The binder covers a surface of primosomal replication protein N made of a short loop and strand in the middle of the chain, a later strand, and the long C-terminal tail. It is a nanobody that lays CDR3 across the strands and along the tail, while framework residues and CDR2 also hold the tail. All structures and outcomes here are computed predictions, with no experimental check.

Target sequence: MNRLVLAAALVERAATRFTPAGLPALDLGLKHESEVSEDGQPRKVSMEMRAVAIGAVTQGLLPLALGSACIFAGFITSTRNGRGLLFHITSVEPDARTEPIRIDSFQ

Starting binder: EVQLVESGGGLVQPGGSLTLSCAASGFTFSTYAMAWYRQAPGKKRELVAGISTESKTKYMDSVKGRFTISRDNAKNSVYLQMNSLRAEDTAVYYCATLAPLLYNGTLYLTASLWGQGTLVTVSS

Numbering runs sequentially along each chain, not by an antibody scheme, and residues are the binder's unless marked as the target's. Each variant is made from and compared with the reference, the best design so far, which is initially the starting binder.

The first variant, Y108→R, replaces a CDR3 ring lying against target P94, P100 and R102. If this edit is made, the binder is predicted to bind worse. No reliable bound pose emerges. Arginine probably fits the prolines less well and brings a like charge close to target R102.

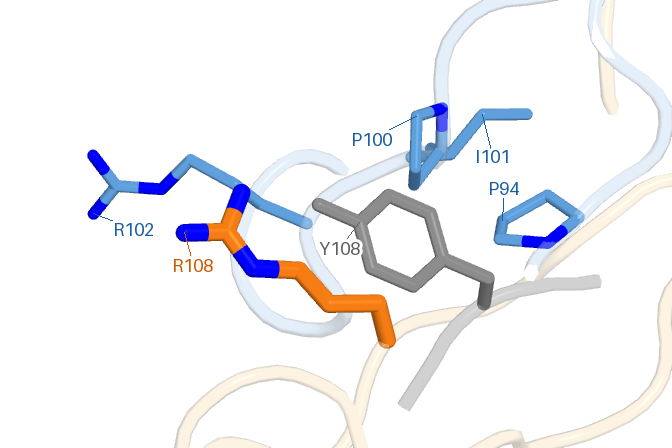
Y108→R near target P94, P100, I101 and R102, with the old side chain gray, the new one orange and target residues blue. Here and below, any dashes link polar atoms that lie close in one sampled model; the text goes by what most predictions agree on, which may be fewer bonds.

K56→Q alters a CDR2 lysine resting on target F106 and Q107. The edit leaves predicted binding about the same, and is not kept. Glutamine touches the same residues, which suggests that the positive charge matters little.

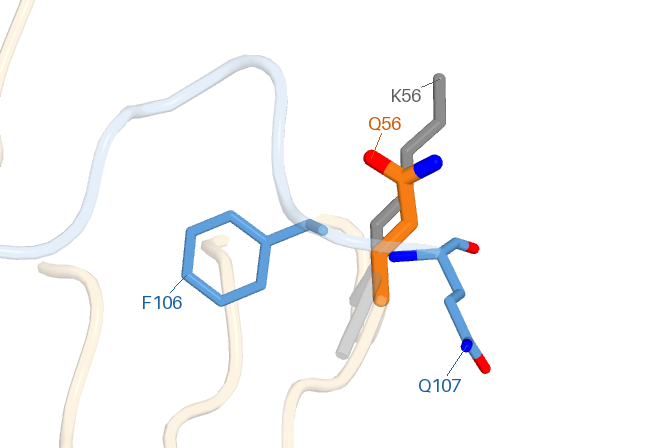
K56→Q beside target F106 and Q107.

L102→Y and L109→Y come together in CDR3. L102 grazes target G60, while L109 pairs its backbone with target I101 and touches target F106. With both edits, the binder likely ranks alongside the reference, which stays. Y102 finds no steady contact. Y109 keeps the old contacts and adds target I103, but framework hydrogen bonds to target T98 and E99 disappear, perhaps cancelling the gain.

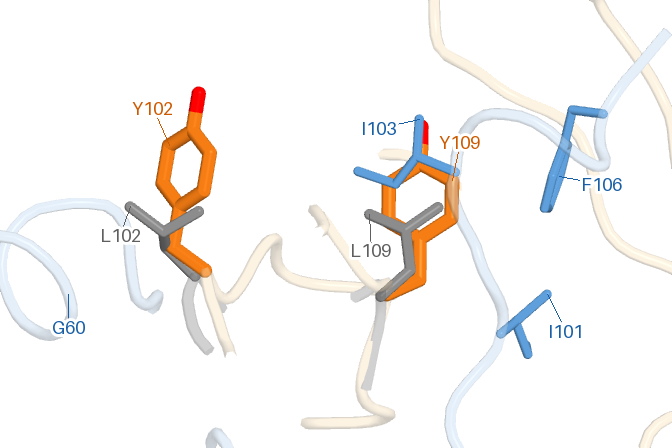
L102→Y and L109→Y with target G60, I101, I103 and F106.

G50→I adds a side chain where CDR2 only skims target I101 and F106. If it is made, binding is expected to be worse. The variant cannot be placed confidently on the target, possibly because there is too little room for isoleucine.

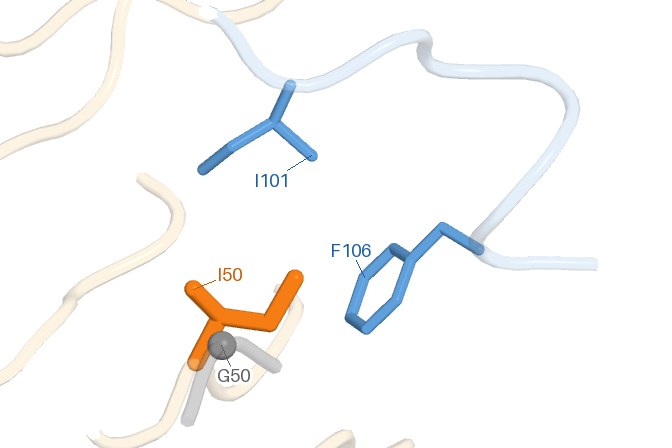
G50→I near target I101 and F106.

S112→G removes a CDR3 side chain that sits against target S68. This leaves a weaker predicted binder, with no dependable pose. Glycine may cost a small contact and also loosen the loop.

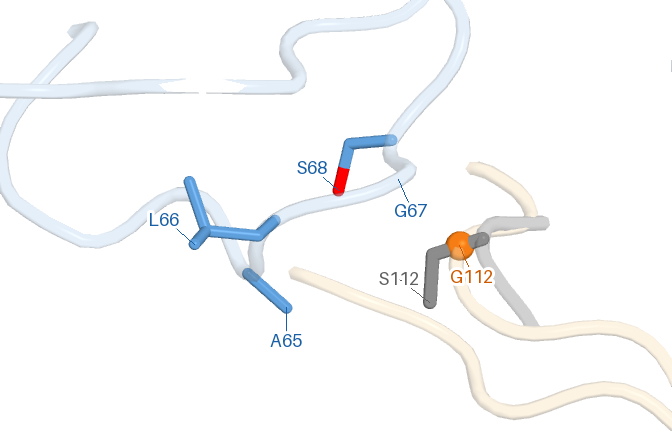
S112→G beside target A65 through S68.

S112→A takes only the hydroxyl from that serine beside target S68. With alanine, the binder likely ranks level with the reference, so serine stays. Alanine touches target G67 and S68, suggesting that a small side chain suffices without the hydroxyl.

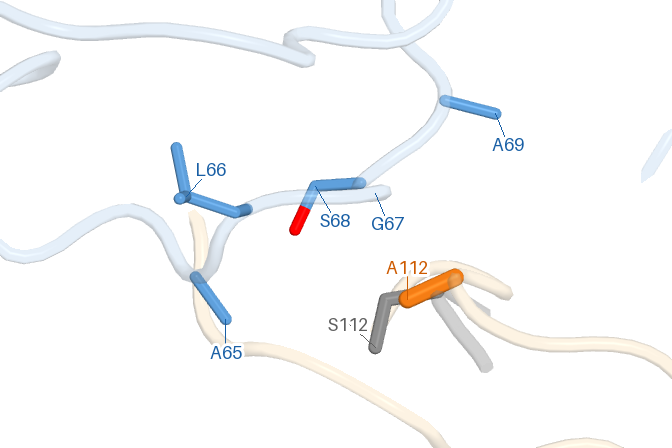
S112→A beside target A65 through A69.

L109→T puts a smaller, polar residue in place of the leucine that meets target I101 and F106. If it is made, the binder is predicted to bind about equally well, and the reference is unchanged. Threonine retains those contacts, touches target I103 and adds a hydrogen bond to the target I101 backbone, which may offset its smaller nonpolar surface.

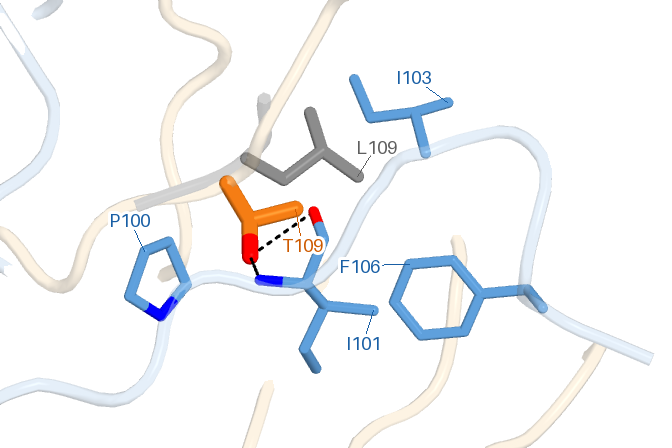
L109→T with target P100, I101, I103 and F106.

L109→I swaps the same leucine, by target I101 and F106, for its isomer. The edit leaves the binder weaker in the prediction, and its pose is uncertain. The contacts do not explain this, and branching near the backbone cannot be the whole reason, since threonine branches there too.

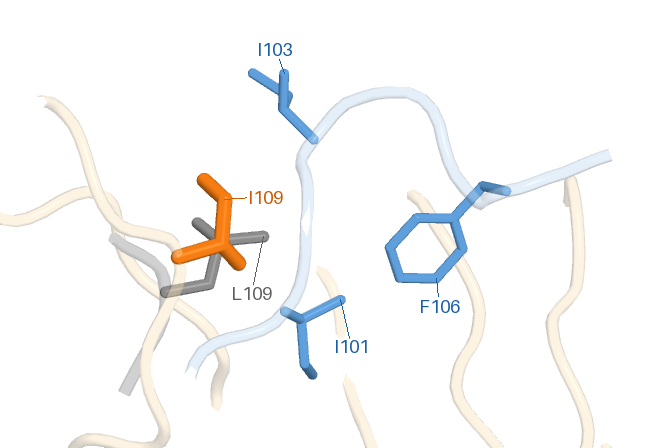
L109→I with target I101, I103 and F106.

T106→V and T110→V each exchange a CDR3 hydroxyl for a methyl group. T106 lies against target R102, and T110 hydrogen-bonds to the backbone of target A69. With the pair, the binder likely ranks above the reference, and both edits are carried forward. V106 still meets target R102, V110 trades its hydrogen bond for contact with target P94, and framework Y37 gains a hydrogen bond to the target E99 backbone. Nonpolar packing against the proline is a plausible benefit, but neither edit is tested alone.

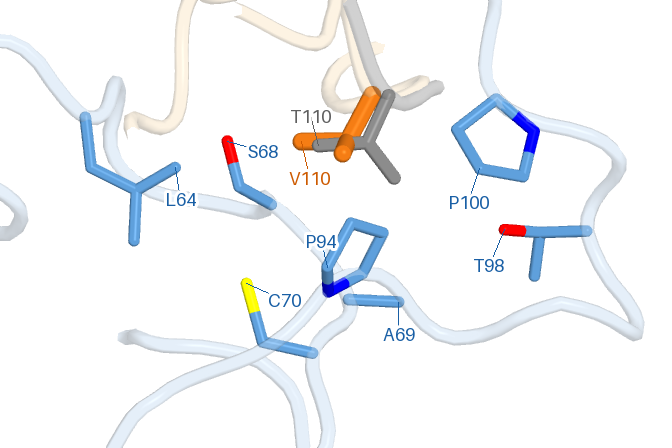
T110→V among target L64, S68, A69, C70 and P94.

V110→M lengthens the side chain now touching target P94. If this edit is made, the binder is expected to bind worse. Methionine keeps that contact and reaches target C70, and K58 picks up target I101. Despite the added contacts, a long, flexible chain may fit less well than compact valine.

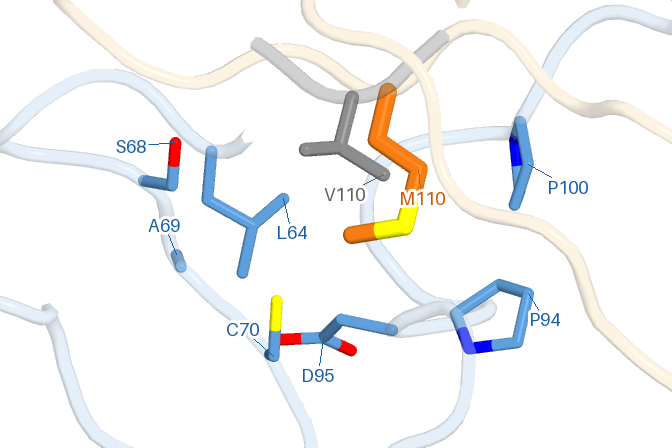
V110→M among target L64, A69, C70, P94 and P100.

A111→P changes a CDR3 alanine that only brushes target G67, S68 and A69. It leaves a stronger predicted binder and joins the reference. Proline rests on target T98 and forms a backbone hydrogen bond with target A69, although Y108 loses touch with target P100. The ring probably restrains the loop in a shape that presents its carbonyl to the target strand.

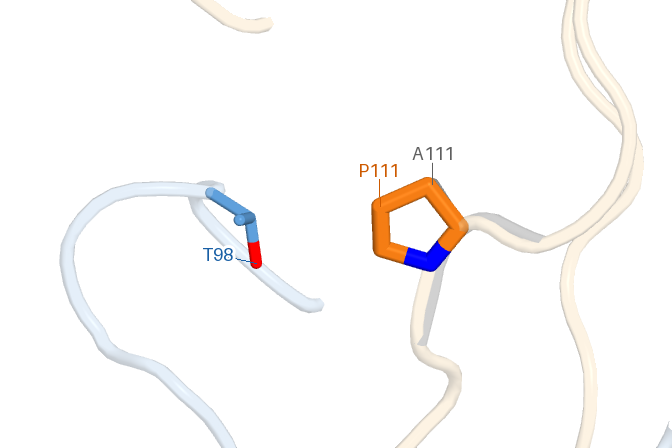
A111→P beside target T98.

L98→F enlarges a CDR3 residue that scarcely reaches target I101. With phenylalanine, the binder likely ranks above the reference, and the edit is kept. The ring now packs against target I101, as does L109. A99 gains target L64 and P111 gains target P100, while Y37 loses its bond to target T98 and V110 its contact with target S68. The larger hydrophobic side chain seems to fill space beside the target's isoleucine.

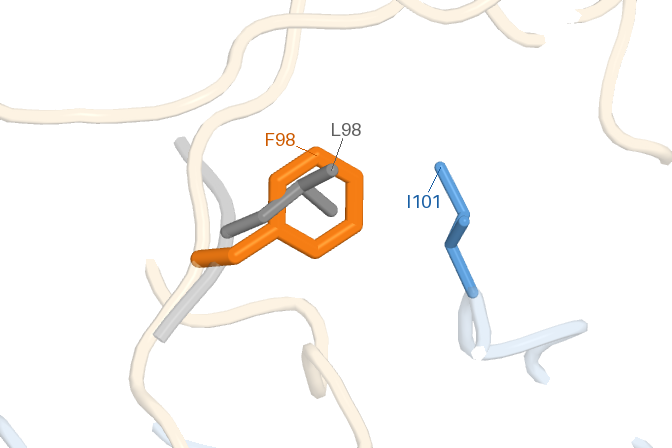
L98→F beside target I101.

S52→I and K56→W alter CDR2, where both old residues touch target F106 and the lysine also meets target Q107. If both are made, predicted binding is about the same, and neither is kept. The old contacts persist and I52 adds target I103, but L47 no longer packs against target E99, nor L109 against target I101. The extra bulk may simply redistribute contact.

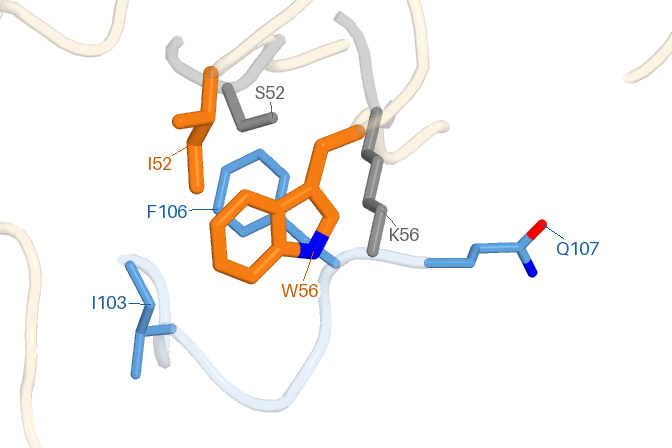
S52→I and K56→W with target I103, F106 and Q107.

S52→M changes only the serine against target F106. This leaves a far weaker predicted binder. Methionine touches target I103 and F106, but K58 loses its hydrogen bond to target S105, and the Y37 bond shifts from target E99 to T98. The long side chain may displace the tail in a way that isoleucine, in its paired variant, does not.

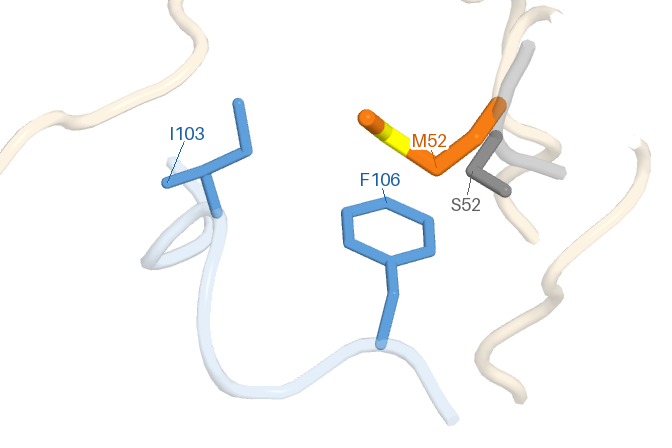
S52→M with target I103 and F106.

A33→F puts a ring in CDR1, where alanine makes marginal contact with target F106. With it, the binder likely ranks far below the reference. F33 meets target I103 and F106, but Y37 and L47 both lose their hold on target E99. The ring probably pushes the tail out of line with the framework.

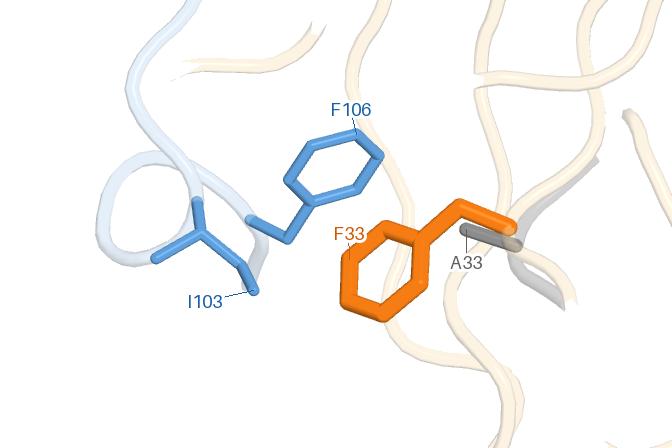
A33→F with target I103 and F106.

S112→N places a larger polar group where serine touches target S68. If it is made, the binder is predicted to bind worse. Asparagine touches target G67 and S68, just as alanine does, so the contacts offer no explanation, though its size may be a burden.

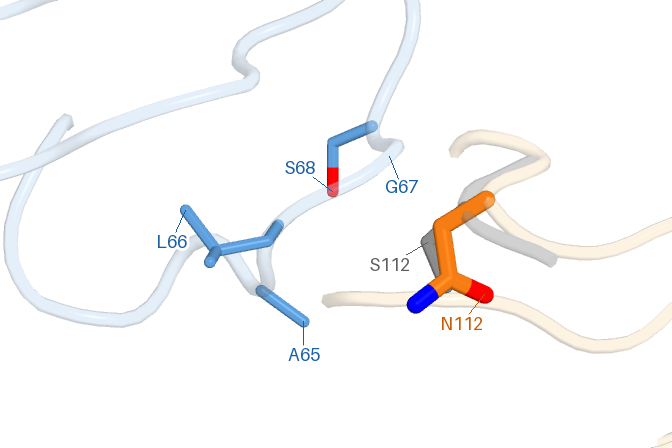
S112→N beside target A65 through S68.

K56→E and Y103→D introduce acids in CDR2 and CDR3. The lysine lies on target F106 and Q107, and the tyrosine on target E93 and P94. Together the edits leave a far weaker predicted binder, with no trustworthy pose. Aspartate gives up ring packing and may repel target E93, but the effects of the two edits cannot be separated.

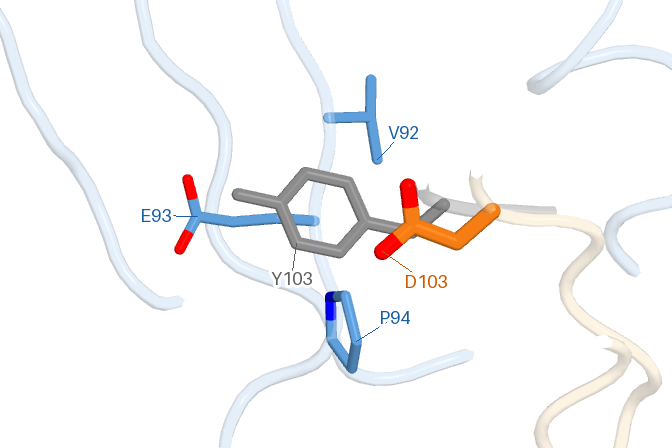
Y103→D near target V92, E93 and P94, with the variant laid onto the earlier design's pose.

S112→L substitutes a bulky nonpolar residue for the serine next to target S68. With leucine, the binder likely ranks below the reference. Contact moves to target G67, while A99 loses target L64 and A65, and P111 loses target P100. Bulk here appears to lever nearby parts of CDR3 away.

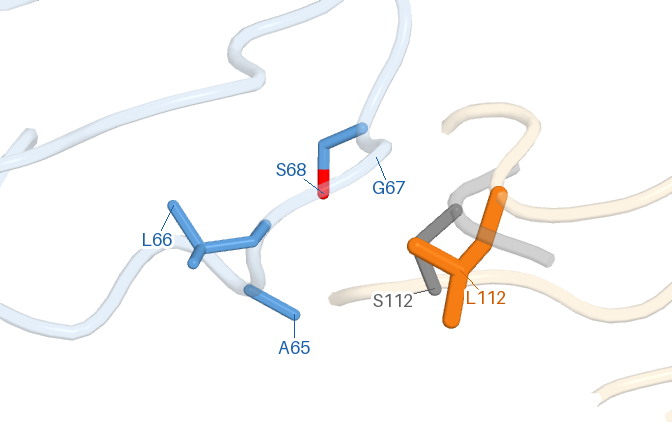
S112→L beside target A65 through S68.

Y108→F removes the hydroxyl from the ring touching target P94 and R102. If it is made, the binder is expected to bind about equally well, so tyrosine stays. Phenylalanine holds those contacts and adds target P100. Taken with the arginine variant, this suggests that the ring is what matters.

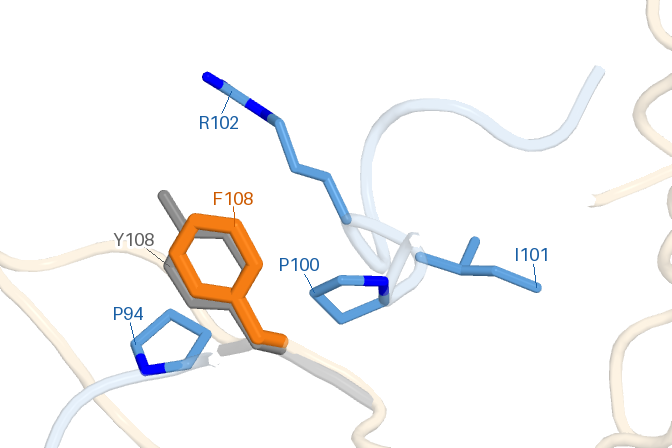
Y108→F near target P94, P100, I101 and R102.

The best design overall carries L98→F, T106→V, T110→V and A111→P. It is predicted to bind far better than the start, with a confidently modelled interface.

Final binder: EVQLVESGGGLVQPGGSLTLSCAASGFTFSTYAMAWYRQAPGKKRELVAGISTESKTKYMDSVKGRFTISRDNAKNSVYLQMNSLRAEDTAVYYCATFAPLLYNGVLYLVPSLWGQGTLVTVSS

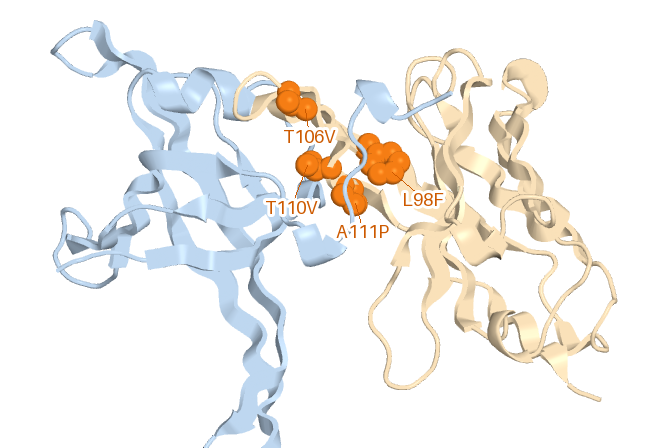
The whole final complex, with the target pale blue, the binder pale orange and side chains that differ from the start as orange spheres.

The predictions favor a binder that holds this target through backbone hydrogen bonds and fits nonpolar side chains around them. L107, L109 and P111 pair with target I103, I101 and A69 respectively, while Y37 and L47 hold target E99, T57 holds target Q107 and K58 holds target S105. In CDR3, the favored residues are phenylalanine at 98 against target I101, proline at 111, an aromatic ring at 108, and valines at 106 and 110, judged as a pair. L101 and Y103 cover target E93 and P94, though neither is varied alone. Position 112 does best with serine or alanine, and 109 accepts leucine or threonine but not isoleucine.

The predictions disfavor large side chains at 33 and 50, methionine at 52 or 110, and either glycine or added bulk at 112. They also argue against arginine at 108 and the combination of acids at 56 and 103. Extra contact around target I103 and F106 brings no predicted gain in these variants, and fares worst where hydrogen bonds along the tail are lost with it.